# A nanobody against a Streptomyces S1 motif protein

Target, an S1 motif domain-containing protein from Streptomyces (possibly one domain of it): MSEFSWPDRSQVPTPEAINRSWPSTVAALPLGSHVSGRVVARQPFGVFLLIDGVSNALGLAEITAMPHHMELPAMGAVAGEVIWHADRNRQVKIRLDEWALPNSSRLGTTGCATTAPDPSGNNGE

Starting nanobody: QVQLQESGGGLVQAGGSLRLSCAASGRIDGEVLMGWFRQAPGKEREFVAAVNFTRGKIYNADSVKGRFTISRDNAKNTVSLQMNSLKPEDTAVYYCAALDRGVRPDLTDFYWGQGTQVTVSS

Folding the sequences together gives this model.
Amino acid sequence: MSEFSWPDRSQVPTPEAINRSWPSTVAALPLGSHVSGRVVARQPFGVFLLIDGVSNALGLAEITAMPHHMELPAMGAVAGEVIWHADRNRQVKIRLDEWALPNSSRLGTTGCATTAPDPSGNNGE
Amino acid sequence: QVQLQESGGGLVQAGGSLRLSCAASGRIDGEVLMGWFRQAPGKEREFVAAVNFTRGKIYNADSVKGRFTISRDNAKNTVSLQMNSLKPEDTAVYYCAALDRGVRPDLTDFYWGQGTQVTVSS
């Protein structure tokens, strides 16, 4: 059974860097963008990603975008589509390519934000 | 808005048992996952156990495997955590957590309870 943990702080951008770069991250990763990256931590609700080319971004691929018959991916290389920008906790939400159905993805931003907890600010302060 | 209410914490001797309960109310028809995290003073909140409702899958942290059992109450959006063979290192505030579908079905809303103290004396 794979261990569930928060991202290793030495392997991900600091909260300060993520916050400072957030406007640039959003601009670089518009909804619908295709990205590559790697899984750096696994939790029951999803996997945390580093995104190639956007060094101060933290991605999250959540199980709600995962088909019922699939398992959480292992650590390592992945690719997917940007489906949301979670402003509250500065996370880029990703649907992984292996989770995409043959039908086109239904993406739309309504401004509704969702969050997953982070290691130090579980309730946002 | 989902609201979580924990109960069942308290003081117990090492080797003893407690049963925590968490009831979810409000917008509960989209529940994806409910479970428990815990936080000891000066430490990060850590995963304990969870039930994925849509997949019917149960997860346990390695540190509690074989000692803690999470279960879902039939007829209610309630999860319980049976904690057996308790150790002093299990002392923490235990937080119920719920992952519910948001306005978009491929996104989530994540909720925390207020926490319940579990203290295991040696």

The target site includes F4, W6, P44 and F45, the stretch from E62 to E71, and the strand bearing I83 and W84. The nanobody meets it with all three CDRs and part of its framework. Numbering runs sequentially along each chain, without antibody conventions, and every edit is to the binder.

All structures and binding outcomes here are computed; none comes from an assay. Each design is compared with the running best, initially the starting nanobody.

## The loops around target T64

What happens when R101Q removes a charge from CDR3?

Prediction: The design ranks about the same and is not kept. Glutamine rests against target T64 as arginine does, so this contact seems not to need the charge.

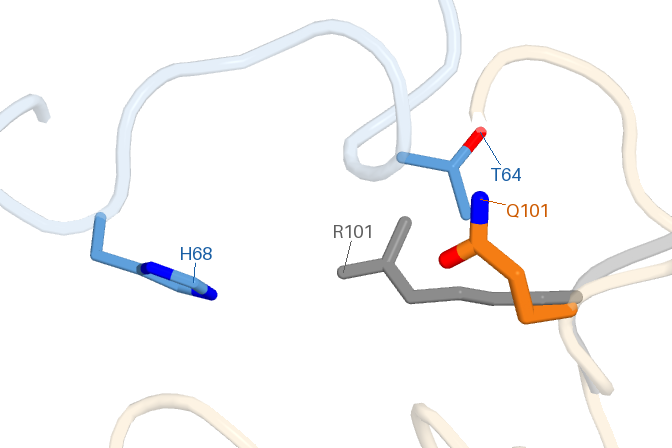
R101Q near target T64 and H68, with the old side chain gray, the new one orange and target residues blue. Only one of the repeated predictions is pictured each time, with dashes for its possible hydrogen bonds; some don't hold up in repeat predictions, and the text doesn't count them.

How does L33R fare in CDR1?

Prediction: The calculation strongly disfavors it. Binder L33 lies against target P44, whereas the arginine variant has no reliable pose. A long, charged side chain probably suits this nonpolar patch poorly.

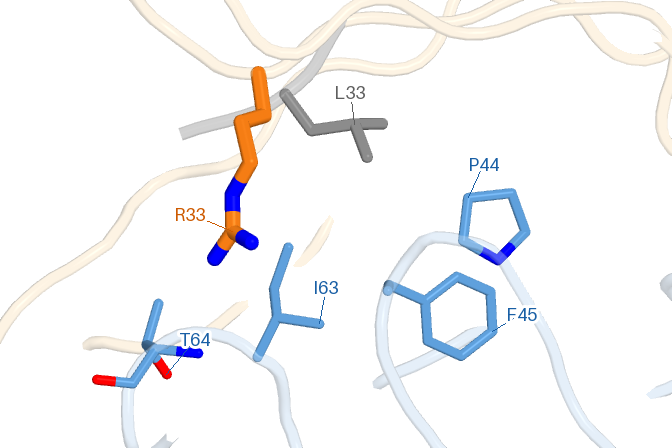
L33R laid onto the earlier pose, with target P44, F45, I63 and T64.

What does T54V+T108A do across CDR2 and CDR3?

Prediction: This design ranks far better and becomes the running best. Binder V54 packs against target H68, which threonine only grazes. Binder A108 gives up threonine's hydrogen bond to target E62 but still touches T64, and binder R104 gains a hydrogen bond to the target I83 backbone. Better packing at 54 or less bulk at 108 could be responsible.

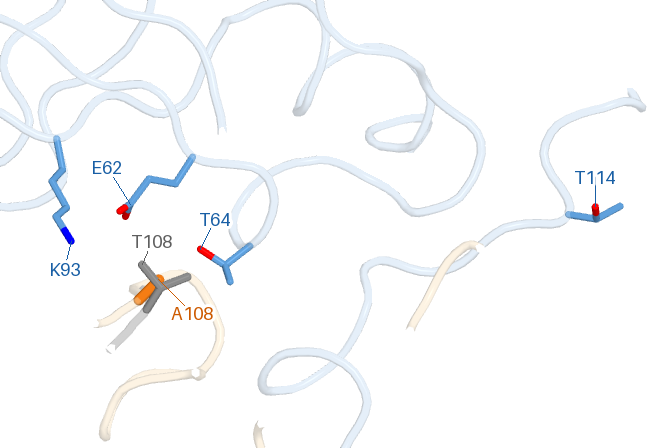
T108A with target E62, T64, K93 and T114.

Where does V32W take the design?

Prediction: It is expected to be a much weaker binder. Binder V32 sits against target I63, but tryptophan finds no steady contact. The pose shifts, and CDR3 loses hydrogen bonds to target T64 and I83, suggesting that the ring is too large here.

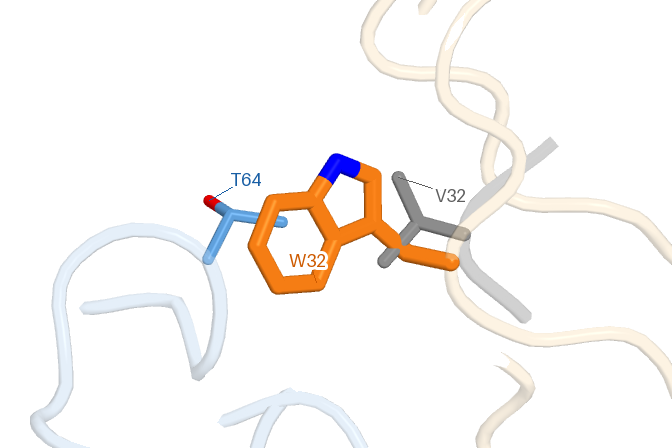
V32W near target T64, with the old binder laid onto the new pose.

## CDR3 beside target E62

What follows from L99F+D106G?

Prediction: The pair ranks worse. Binder F99 keeps leucine's contacts with target F45 and I63 and adds E62 and T64, but the pose moves. Binder G106 retains the backbone hydrogen bond to target T64 while losing aspartate's packing on A65 and salt bridge with R95. Either ring bulk or the missing aspartate might explain the result.

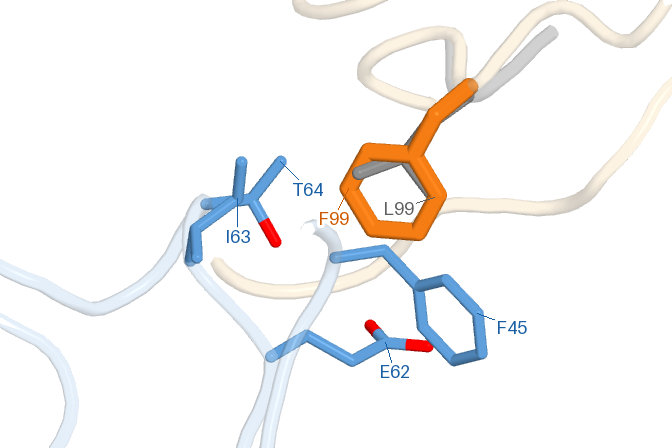
L99F with target F45, E62, I63 and T64.

What if A108G removes a methyl group?

Prediction: The calculation favors this edit, giving a new running best. Alanine packs on target T64, whereas glycine hydrogen-bonds through its backbone to E62 and T64. Binder L99 also reaches T64. Having no side chain probably lets the loop settle closer.

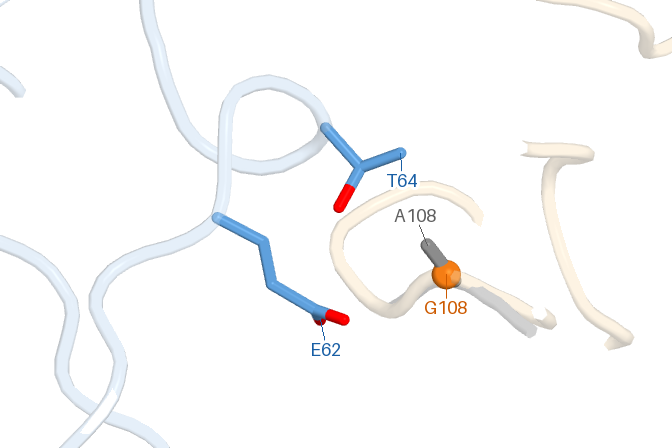
A108G with target E62 and T64, the old binder laid onto the new pose.

How does R104A+G108R affect the same loop?

Prediction: It ranks far worse. Binder A104 loses arginine's hydrogen bond to the target I83 backbone. In a shifted pose, binder R108 touches target N123 and lacks glycine's bonds to E62 and T64. Crowding at 108 is plausible, although the two edits cannot be separated.

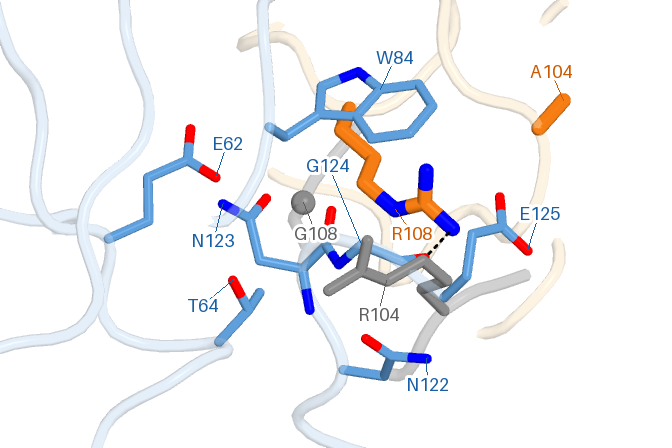
R104A+G108R with target residues including E62, T64, W84 and N123.

## Around target I63 to M66

What comes of N52Q+D100Y, in CDR2 and CDR3?

Prediction: A stronger binder is expected, and both edits join the running best. Binder Q52 brushes target M66 as well as I63, while position 100 barely reaches target T64 before or after. Elsewhere, binder L33 and F37 gain packing on target F45, and binder R101 on T64. The benefit may be indirect, since the edited residues' own contacts explain little.

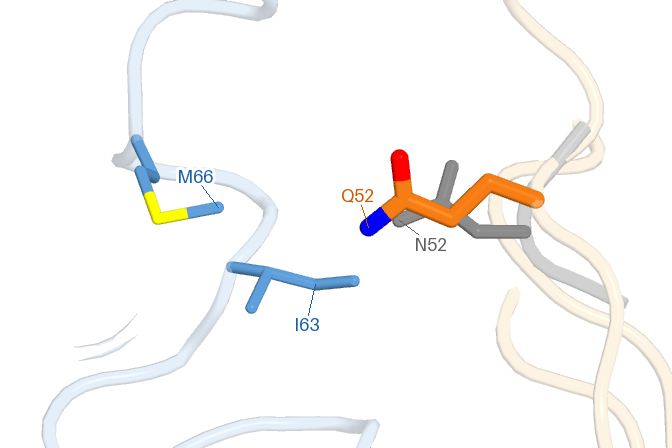
N52Q with target I63 and M66.

What is the effect of I28T+D106G?

Prediction: The ranking hardly moves, and neither edit is kept. Position 28 in CDR1 has no steady target contact either way. Binder G106 keeps the bond to target T64 and replaces packing on A65 with a backbone hydrogen bond. This tolerance hints that L99F is the costlier edit in L99F+D106G, though the backgrounds differ.

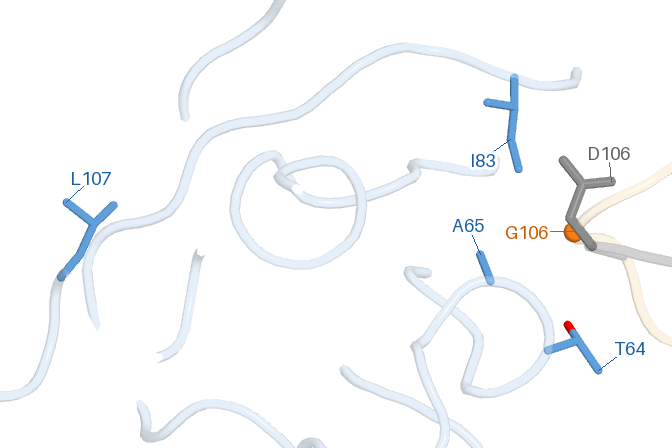
D106G with target T64, A65, I83 and L107.

How does the calculation treat V32T+G108E?

Prediction: The pair is heavily disfavored. Binder T32 loses valine's contact with target I63. Binder E108 only skims target R88, and the pose shifts, without glycine's backbone bonds to target E62 and, in the running best, T114. An acid beside target E62 could add repulsion to crowding, but the polar threonine may also cost something.

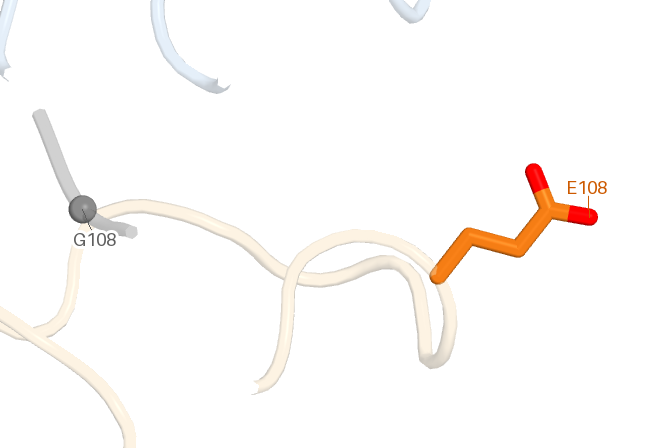
G108E, with the old binder laid onto the new pose and no target residue close enough to draw.

## The nonpolar patches and their neighbors

What happens when L107V+F110L shrinks two CDR3 side chains?

Prediction: The design ranks level with the running best, which stays. Binder V107 still covers target I83 and W84 but no longer K93 or T114. Binder L110 holds target F45 while losing P117 and N123. The retained hydrophobic contacts seem to matter more than the outer ones.

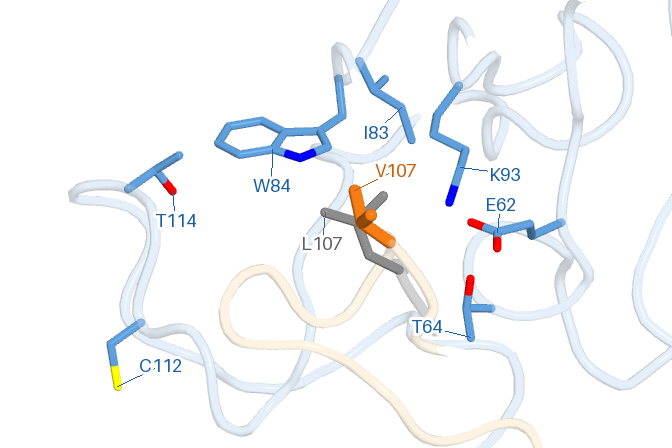
L107V with target residues including I83, W84, K93 and T114.

What does L99N+G108Q bring?

Prediction: The expected binding is much weaker. Binder N99 keeps target F45 and hydrogen-bonds to E62, but loses leucine's packing on I63 and T64. Binder Q108 lacks glycine's backbone bonds, and the pose shifts. Glutamine is uncharged, so size is a plausible problem shared by all three large replacements at 108, though each comes with another edit.

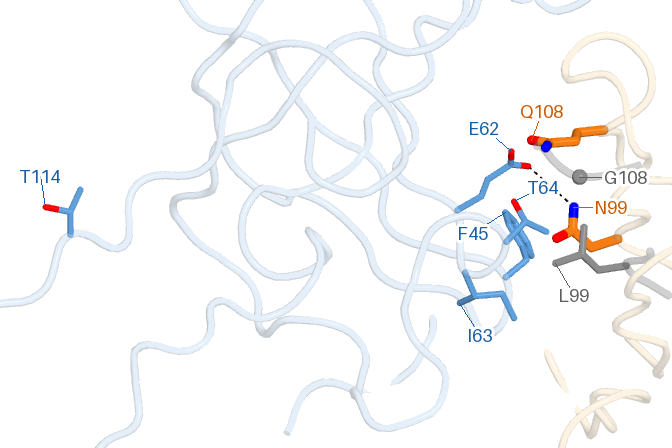
L99N+G108Q with target F45, E62, I63, T64 and T114.

How does Q52L+V103L compare?

Prediction: It ranks much the same and is set aside. Binder L52 still grazes target I63 but no longer M66, and position 103 in CDR3 makes no steady target contact either way. Binder L33 and F37 lose their packing on target F45, so those contacts alone may not explain the gain from N52Q+D100Y.

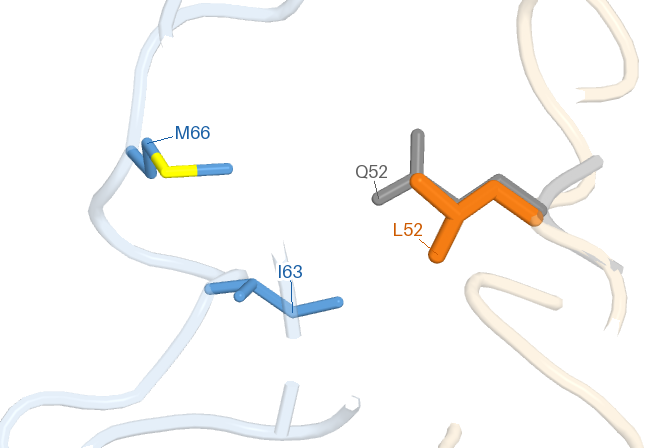
Q52L with target I63 and M66.

Where does Y59W+L107I land?

Prediction: The calculation shows no clear preference, so the running best stands. In CDR2, binder W59 covers target F4 and P44 just as tyrosine does. Binder I107 keeps target I83 and W84 but drops K93 and T114. The pose shifts, yet both patches apparently accept similar side chains.

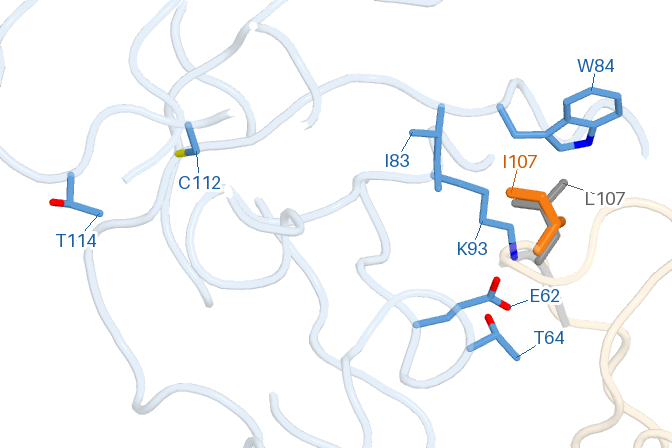
L107I with target residues including I83, W84, K93 and T114.

What changes with P105A+F110Y in CDR3?

Prediction: Binding is expected to be similar, and the edits are not kept. Position 105 barely meets target T64 with either residue. Binder Y110 stays on target F45 and hydrogen-bonds to E62, while losing P117 and N123. The new bond may simply offset those losses.

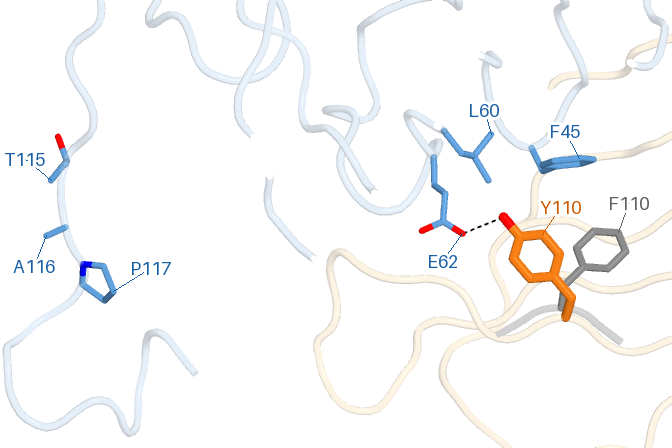
F110Y with target residues including F45, E62 and P117.

What results from A50M+D106Q?

Prediction: The ranking is essentially unchanged, so the running best is retained. In CDR2, binder M50 packs on target P44, which alanine hardly reaches. Binder Q106 preserves aspartate's contacts with target T64 and A65, suggesting that the charge is dispensable. Binder R104 loses its bond to target I83 without an evident net penalty.

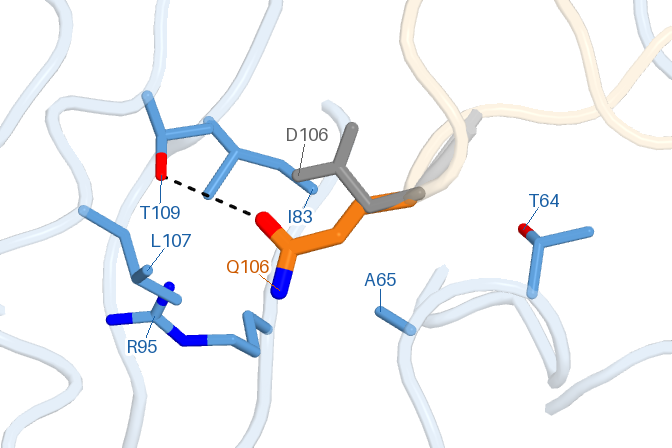
D106Q with target residues including T64, A65, I83 and R95.

## The whole interface

The overall best design carries N52Q+T54V+D100Y+T108G. It ranks far better than the start, and its predicted interface is confident.

Final nanobody: QVQLQESGGGLVQAGGSLRLSCAASGRIDGEVLMGWFRQAPGKEREFVAAVQFVRGKIYNADSVKGRFTISRDNAKNTVSLQMNSLKPEDTAVYYCAALYRGVRPDLGDFYWGQGTQVTVSS

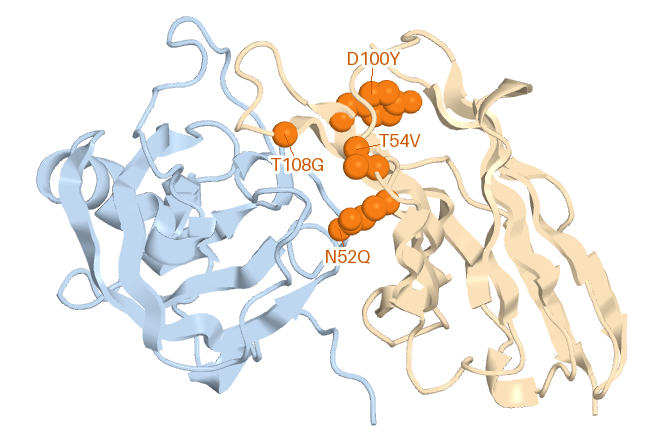
The final complex, with the target pale blue, the binder pale orange and side chains that differ from the start as orange spheres.

The predictions favor glycine at binder 108, where the backbone can bond to target E62 and T114. They also favor keeping aliphatic side chains at binder V32, L33 and L99, against target P44, F45 and I63. Binder V54 on target H68, and Q52 with Y100, belong to favored pairs whose individual contributions remain unresolved.

Other positions appear to need a general chemistry: an aromatic at binder 59 for target F4 and P44, an aliphatic at 107 for target I83 and W84, and a hydrophobic group at 110 for target F45. Binder 106 bonds to target T64 through its backbone and tolerates different side chains. Binder F37 and F47 add packing, and salt bridges join binder E44 to target R9 and binder K57 to target E71, but no edit tests these residues.

The calculations argue most directly against arginine at binder 33 and tryptophan at 32. Paired edits also suggest avoiding large side chains at 108 and, less certainly, threonine at 32 and phenylalanine or asparagine at 99.